# Redesigning a nanobody against an Adineta phosphatase domain

A leucine on a strand of the target stands out at this binding site: the starting nanobody surrounds it with aromatic rings and hydrogen bonds to its backbone. The target is a dual specificity phosphatase catalytic domain-containing protein from Adineta, possibly just one domain of it.

Target sequence: MGQGMSEVASGVYVTSALVARQSKVLDEFGITHVISIQAKPINPFAHREYLLIPAKDHVSQDLLQFAGQCNDFIHSARLNQGKVLIHW

Starting nanobody: QVQLQESGGGLVQAGGSLRLSCAASRSNVRLYQVNWYRQPPGMQRELVATILNSGTALYADSVKGRFTISRDRARNTVYLQMNSLKPEDTGVYYCNAFVYDDEEGELDNYWGQGTQVTVSS

Modelled complex:
Amino acid sequence: MGQGMSEVASGVYVTSALVARQSKVLDEFGITHVISIQAKPINPFAHREYLLIPAKDHVSQDLLQFAGQCNDFIHSARLNQGKVLIHW
Amino acid sequence: QVQLQESGGGLVQAGGSLRLSCAASRSNVRLYQVNWYRQPPGMQRELVATILNSGTALYADSVKGRFTISRDRARNTVYLQMNSLKPEDTGVYYCNAFVYDDEEGELDNYWGQGTQVTVSS
């Protein structure tokens, strides 16, 4: 996949935590909003909006509880002509 | 180590209001993102509201229009104003926060001890 970025909906991308740490890649894709799903969060870049989800390493089923929150965040980003990256 | 202190829980009649507070134990840290969860009796803990670093608020459908999350940056405190309370709002409310330590340059996630909210019919 191109730099590990997969577009899953218009303006919404999925990638790995490693790729999400590369500001240059995020700039190349025009990422303005980030959903970060990690038990130990990485420091967010100051010029982007972050939604942090405190997921445990071995409990993927708990992620459904965040779906509404994520959808609202993505909707807000699109209203501001932004692009969203989701990573774990 | 950072500790989160919740307060403001209690017993209230249906239709009433409560305001919950969540504050960090140390003054040299910032509440980056704060989530309120609740655990109803005999049920799984569920996300209620979130306030982002920007001040953007996100809510569960069950509380939209009734609850308001806000922050006071000067007091390093986040509030959950709960209006038009219903018996189904009963549960233990937990503050969960991503806290940024300016001296260490680290962001970590912490849980509070919980505060009981009981809404009687």
């Amino acid at each position: 996949m191109g730099q590990g970025m997969s577009e899953v909906a218009s303006g919404v991308y999925v990638t790995s935590a490693l790729v999400a740490r590369q500001s240059k890649v995020l700039d190349e894709f025009g990422i303005t909003h980030v959903i970060s799903i990690q038990a130990k969060p990485i420091n967010p870049f100051a010029h982007r909006e972050y939604l942090l989800i405190p997921a445990k390493d071995h409990v993927s089923q708990d992620l459904l509880q965040f779906a509404g929150q994520c959808n609202d965040f993505i909707h807000s980003a699109r209203l501001n002509q932004g692009k969203v990256l989701i990573h774990w | 180590q950072v500790q989160l202190q919740e307060s403001g829980g209690g017993l209230v009649q249906a239709g009433g209001s409560l305001r919950l507070s969540c504050a960090a134990s140390r003054s040299n840290v910032r509440l980056y993102q704060v989530n309120w969860y609740r655990q109803p009796p005999g049920m799984q803990r569920e996300l209620v509201a979130t306030i982002l670093n920007s001040g953007t608020a996100l809510y569960a459908d069950s509380v939209k229009g009734r609850f308001t999350i806000s922050r006071d940056r000067a007091r390093n405190t986040v509030y959950l104003q709960m209006n038009s309370l219903k018996p189904e709002d009963t549960g233990v409310y937990y503050c969960n926060a991503f806290v940024y330590d300016d001296e260490e340059g680290e962001l970590d996630n912490y849980w509070g001890q919980g505060t009981q909210v009981t809404v009687s019919s």

Numbering runs sequentially along each chain, without an antibody scheme. That leucine is target L52, met by the binder's Y32, Q33 and F98. Nearby lie a target loop running from K40 to R48 and a helical face bearing Q69, D72 and F73.

All structures and binding changes here are computed, and none has been confirmed by measurement. Each variant is built on the best design so far, the template, and compared with it.

## L52->Y

Predicted affinity is far lower with L52->Y in the binder's CDR2. This leucine nestles against target E49, L51 and F73, where strand and helix meet. With tyrosine, no reliable binding pose emerges. The longer, rigid ring may not fit, though there are no dependable contacts to show it.

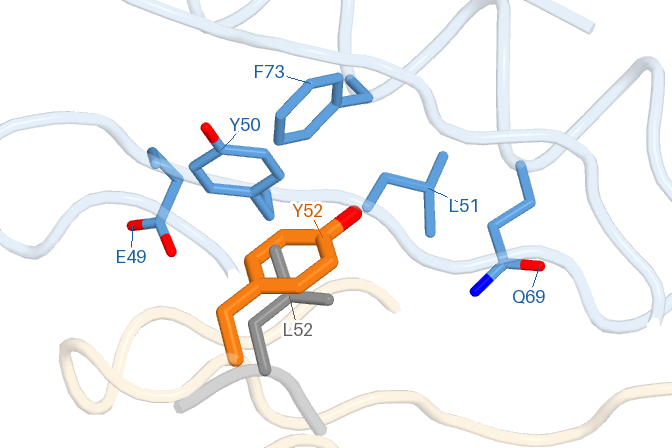
L52->Y near target E49, L51 and F73, with the old side chain gray, the new one orange and target residues blue. These views use one predicted model apiece and draw its polar contacts as dashes; the text follows the consensus of the predictions, so the two can differ.

## N109->S

N109->S in CDR3 is predicted to be harmless. The asparagine rests against target P54, while the shorter serine makes no lasting contact, so that touch probably contributes little. With no gain, the template stays.

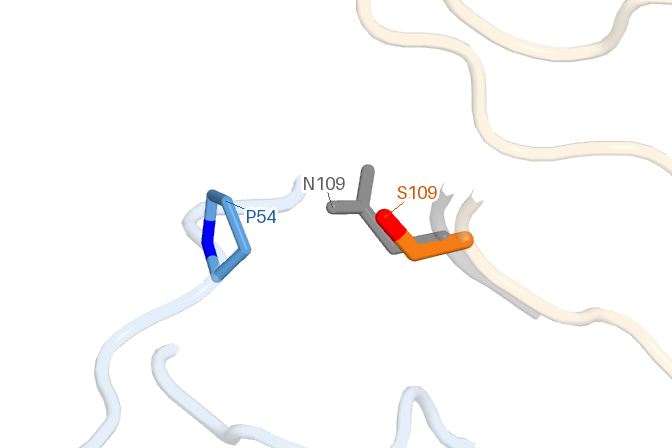
N109->S beside target P54.

## T50->F/L52->S/L58->V

The CDR2 variant T50->F/L52->S/L58->V is expected to be a much weaker binder. F50 lies against target L51 and Q69, but gives up the threonine's hydrogen bond to Q69. S52 only grazes target Y50, abandoning the leucine's contacts, and V58 keeps target D72 but loses Q69.

In the framework, L47 leaves target F66 and K64 loses its salt bridge to D72. The grip on the helix appears to loosen, but no single substitution can be blamed.

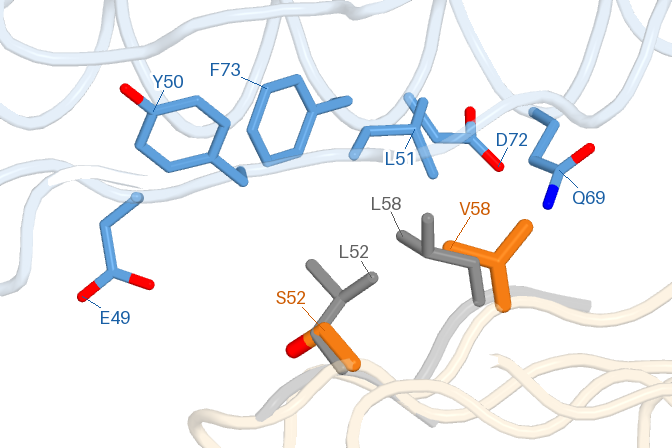
L52->S and L58->V with target E49, Y50, L51, Q69, D72 and F73.

## T56->K

T56->K leaves predicted affinity about the same. The CDR2 threonine only brushes target E49, and the lysine brushes S76 instead. A positive charge near a glutamate can be useful, but no salt bridge forms here. The template keeps threonine.

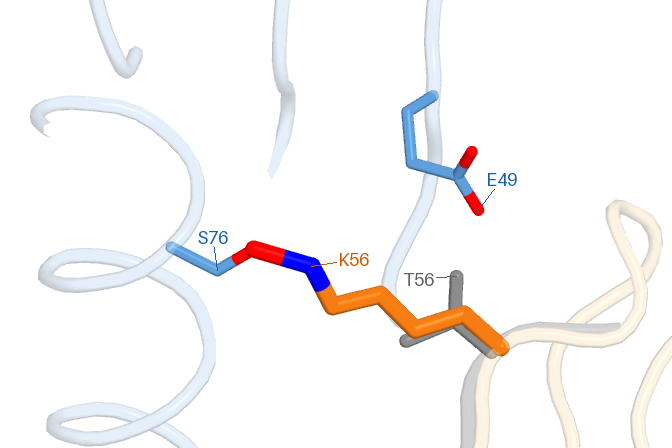
T56->K with target E49 and S76.

## L107->D

Placing an acid in CDR3 with L107->D is predicted to be harmless. The leucine lies against target P41 and P44, whereas aspartate forms a salt bridge with target K56. The binder's G105 also loses its backbone hydrogen bond to target N43. The new charge pair may roughly repay these losses, and the substitution is not kept.

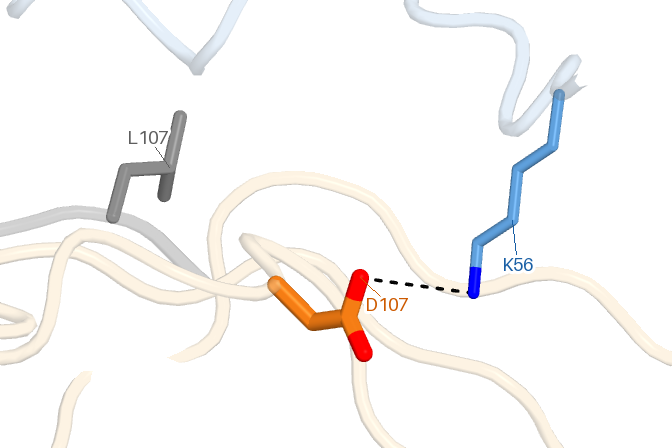
L107->D with target K56, the old binder laid onto the new pose.

## L58->F

With L58->F in CDR2, the nanobody is expected to bind about as well as before. Leucine touches target Q69 and D72; phenylalanine touches D72 and F73, while the binder's L47 loses target F66. The helical face seems to accept either hydrophobic side chain, and leucine remains.

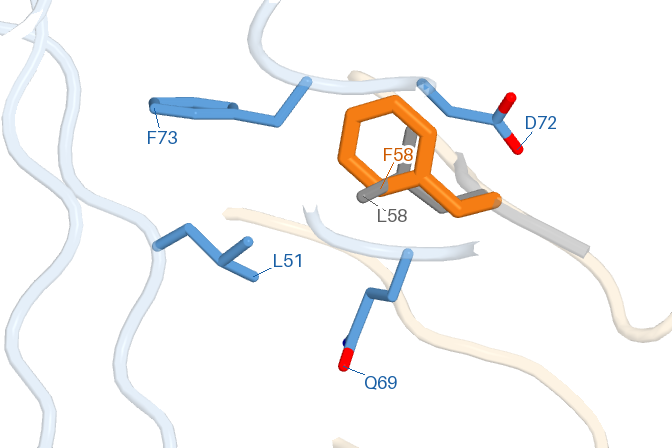
L58->F near target L51, Q69, D72 and F73.

## D108->N

Predicted affinity hardly moves with D108->N. In CDR3, a salt bridge to target K40 becomes a hydrogen bond to the same lysine. Exposed charge pairs compete with water, which may be why a neutral amide serves as well. The template is unchanged.

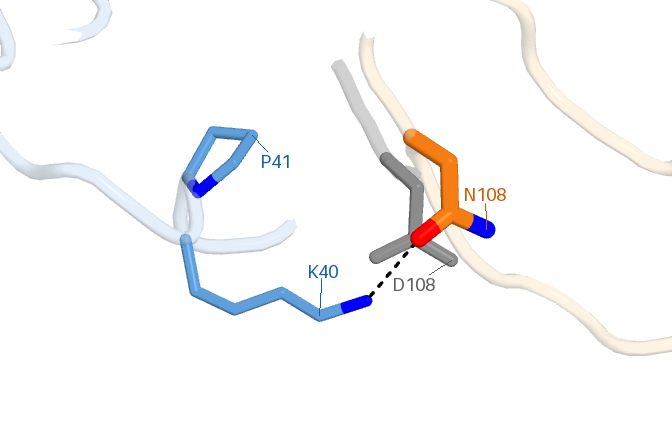
D108->N beside target K40 and P41.

## Y100->F

Y100->F, also in CDR3, is predicted to be harmless. Either ring only skims target N43, suggesting that the hydroxyl does little here. The binder's Y37 gains contact with target F66, without a net benefit, so tyrosine stays.

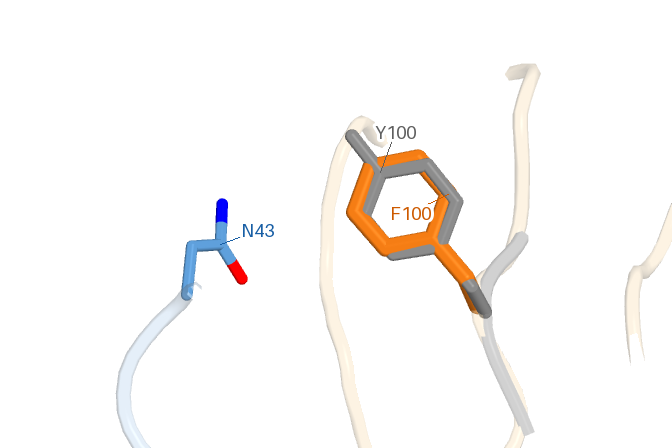
Y100->F near target N43.

## S54->R

S54->R in CDR2 gives higher predicted affinity. Serine offers a hydrogen bond to target E49. Arginine lies along E49, bonds to it through its own backbone, and reaches the backbone of target A46 with another hydrogen bond.

The binder's T56 now bonds to E49 too, and L107 meets target L52, although L58 loses Q69. No salt bridge appears, so the advantage probably comes from arginine's reach and hydrogen bonding more than from charge pairing. This variant becomes the template.

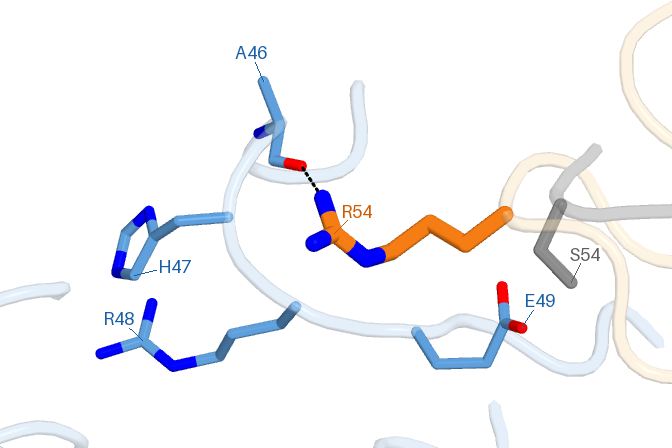
S54->R with target A46, H47, R48 and E49.

## F98->L/L107->F/N109->S

The CDR3 variant F98->L/L107->F/N109->S is expected to be a stronger binder. L98 keeps target L52 and P54 but releases P41. F107 covers P41, P44 and L52, as leucine did, and adds a hydrogen bond between its backbone and that of P41. S109 makes no steady contact, while the binder's E106 settles against target K40.

Aromatic rings pair well with prolines, and shrinking position 98 may make room for the ring at 107. N109->S was neutral alone, which points toward the other two substitutions without separating them. All three enter the template.

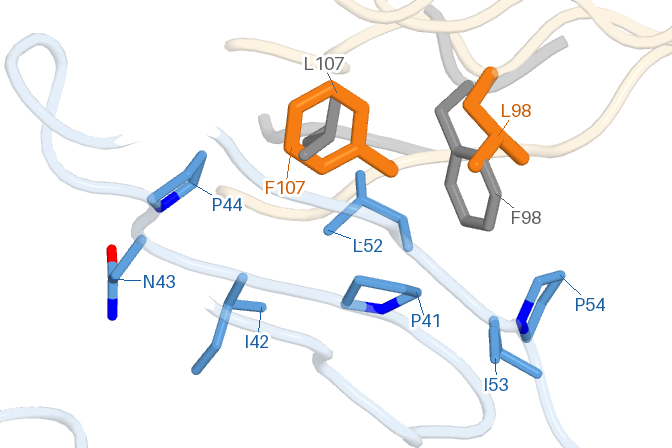
L107->F and F98->L with target P41, P44, L52 and P54.

## R54->S

Predicted affinity is lower with the reversion R54->S. Serine still bonds to target E49, but the arginine's contact with H47 and its bond to the A46 backbone disappear, as do the bonds to E49 from the binder's backbone at 54 and 56. Arginine is thus favored with either version of CDR3, and it stays.

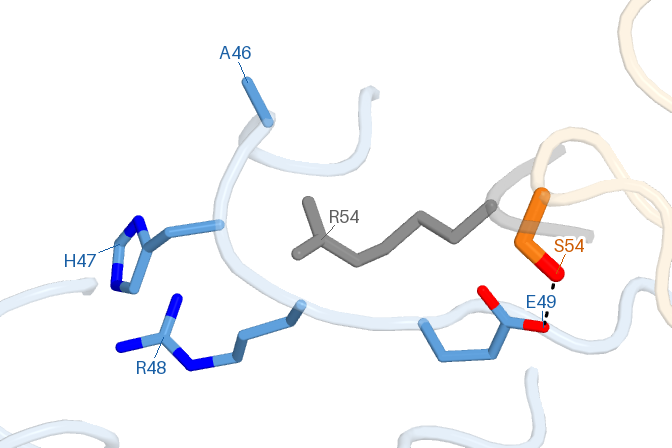
R54->S with target A46, H47, R48 and E49.

## Y32->N

Y32->N in CDR1 is predicted to be harmful. The tyrosine ring bridges target P44 and L52, whereas asparagine makes only glancing contact with N43 and L52. The binder's L47 gains contact and a backbone hydrogen bond with target Q65, apparently too little to compensate. A small amide probably cannot cover this nonpolar patch, and the template keeps tyrosine.

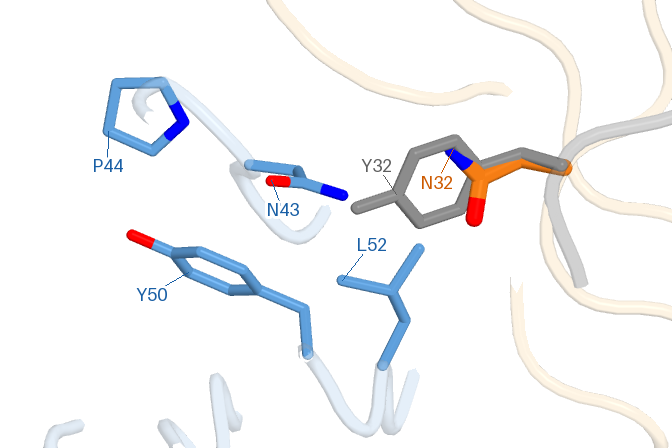
Y32->N among target N43, P44, Y50 and L52.

## R30->Y

The CDR1 substitution R30->Y is predicted to be helpful. Arginine has no stable partner on the target, but tyrosine lies against F45. The neighboring Y32 also reaches F45 and hydrogen bonds to the backbone of target P44, while L47 gains a backbone bond to target Q65.

There are losses: the bond from R54 to target A46, the backbone bond from F107 to P41, and the salt bridge from D108 to K40. Gathering rings around F45 plausibly outweighs them. This variant is the new template.

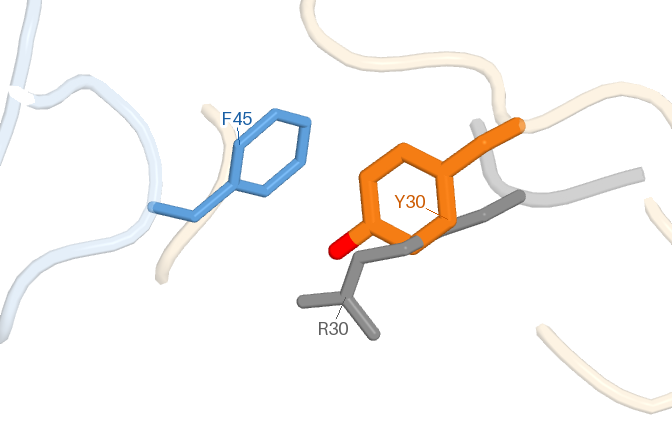
R30->Y beside target F45.

## Y32->H

Y32->H is expected to make a far weaker binder. In this template, tyrosine contacts target P44, F45, Y50 and L52 and bonds to the P44 backbone. Histidine only grazes P44 and L52.

The binder's Y30 also loses target F45, R54 loses R48 and W111 loses H58, although L58 gains L51. A smaller, more polar ring seems unable to fill this space or support its neighbors. Y32 stays.

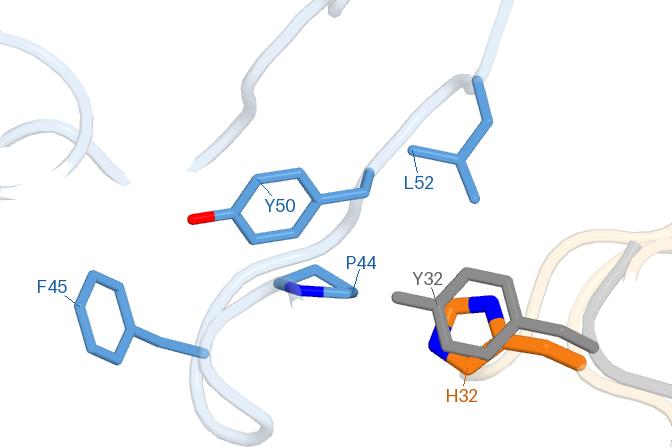
Y32->H among target P44, F45, Y50 and L52.

## Y30->R/R54->S/F107->L

Restoring starting residues with Y30->R/R54->S/F107->L makes predicted affinity much lower. R30 still touches target F45, but S54 retains only a hydrogen bond to E49, leaving H47 and R48. L107 holds target P41 and L52 but loses P44. The binder's T56 also loses its packing and backbone bond with E49.

An unfavorable approach between binder D61 and target D72 goes away, without rescuing the variant. R54->S was harmful alone and probably explains part of the drop, but the shares are unknown. The template stands.

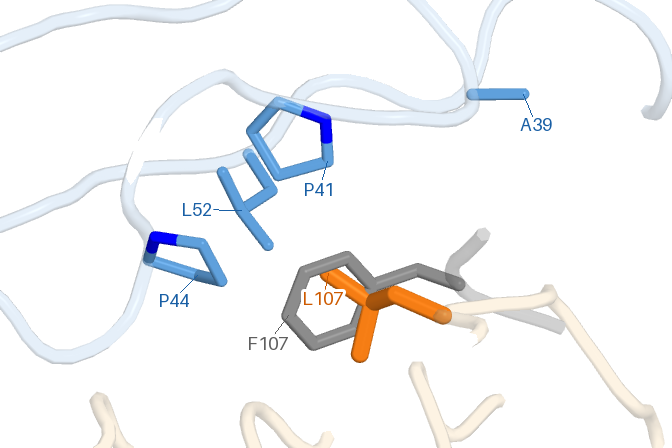
F107->L with target A39, P41, P44 and L52.

## Q33->R/G55->L/Y100->G

Q33->R/G55->L/Y100->G, spanning all three CDRs, is predicted to be very harmful. In the template, Q33 rests on target L52 and bonds to its backbone, G55 brushes E49, and Y100 now lies against F45. The variant yields no trustworthy pose.

Arginine could disrupt the backbone bond, leucine could strain a turn that suits glycine, and glycine at 100 removes a ring from F45. These possibilities cannot be separated, and none of the substitutions is kept.

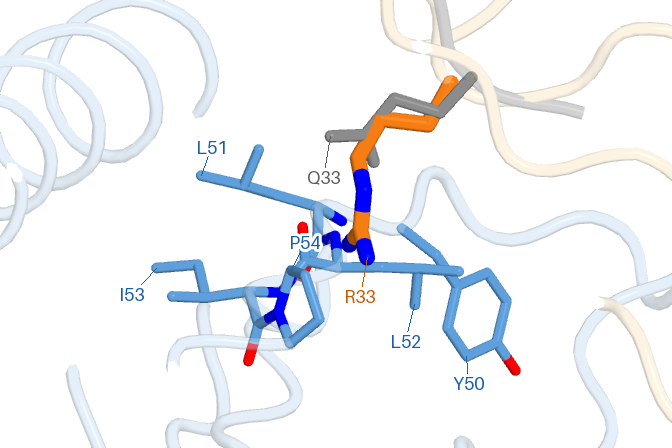
Q33->R near target Y50, L51, L52, I53 and P54, the variant laid onto the earlier design's pose.

## Y59->K

Predicted affinity is essentially unchanged by Y59->K. At this edge of CDR2, tyrosine and lysine both make only slight contact with target D72, and no salt bridge forms. The binder's L58 gains target L51 while W111 loses H58. The template keeps tyrosine.

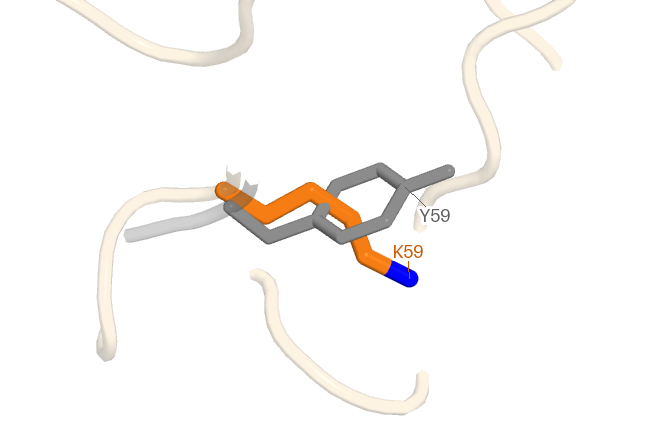
Y59->K, with no target residue close enough to be drawn.

## L98->Y

L98->Y in CDR3 is expected to give a weaker binder. Leucine contacts target L52 and P54; tyrosine keeps L52 but trades P54 for P41. The binder's F107 already covers P41, so a second ring may crowd that spot while leaving P54 bare. Leucine stays.

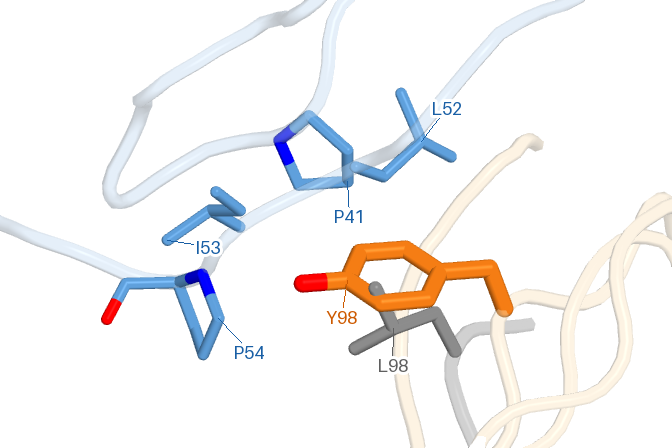
L98->Y with target P41, L52, I53 and P54.

## The final design

The best design carries R30->Y/S54->R/F98->L/L107->F/N109->S. Its predicted affinity is far higher than the starting nanobody's, and its interface is modelled with confidence.

Final nanobody: QVQLQESGGGLVQAGGSLRLSCAASRSNVYLYQVNWYRQPPGMQRELVATILNRGTALYADSVKGRFTISRDRARNTVYLQMNSLKPEDTGVYYCNALVYDDEEGEFDSYWGQGTQVTVSS

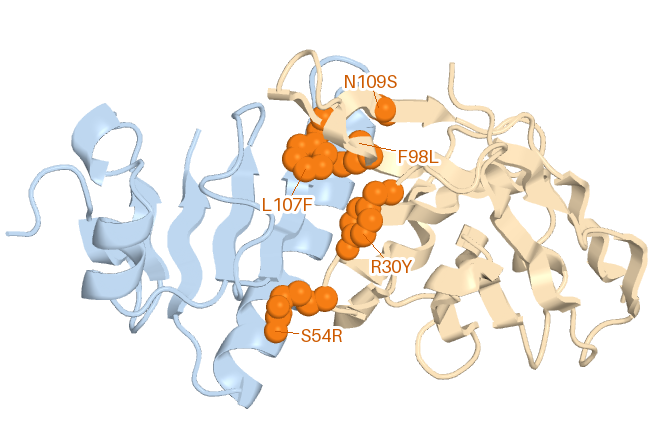
The whole final complex, with the target pale blue, the binder pale orange and side chains that differ from the start as orange spheres.

## What this target wants

The predictions favor aromatic cover over target P41, P44, F45 and L52. Binder Y32 is central, supplying both a broad ring and a bond to the target backbone. Tyrosine is favored at 30, and phenylalanine at 107 alongside a compact leucine at 98, though that pair was only introduced together.

Along the target strand, they favor arginine at binder position 54, reaching H47 through E49, and leucine at 52, against L51 and F73. Q33 and T50 supply hydrogen bonds to the target L52 backbone and to Q69, and K64 pairs with D72, but none was tested alone. Positions 56, 58, 59, 100, 108 and 109 tolerate the single substitutions tried, on the templates of the time.

The changes predicted to be harmful are smaller polar residues at 32, serine at 54, and tyrosine at 52 or 98. Adding lysine near the target's acids brings no predicted gain. The modelled improvements instead accompany side chains that fit closely against the target's loop and strand.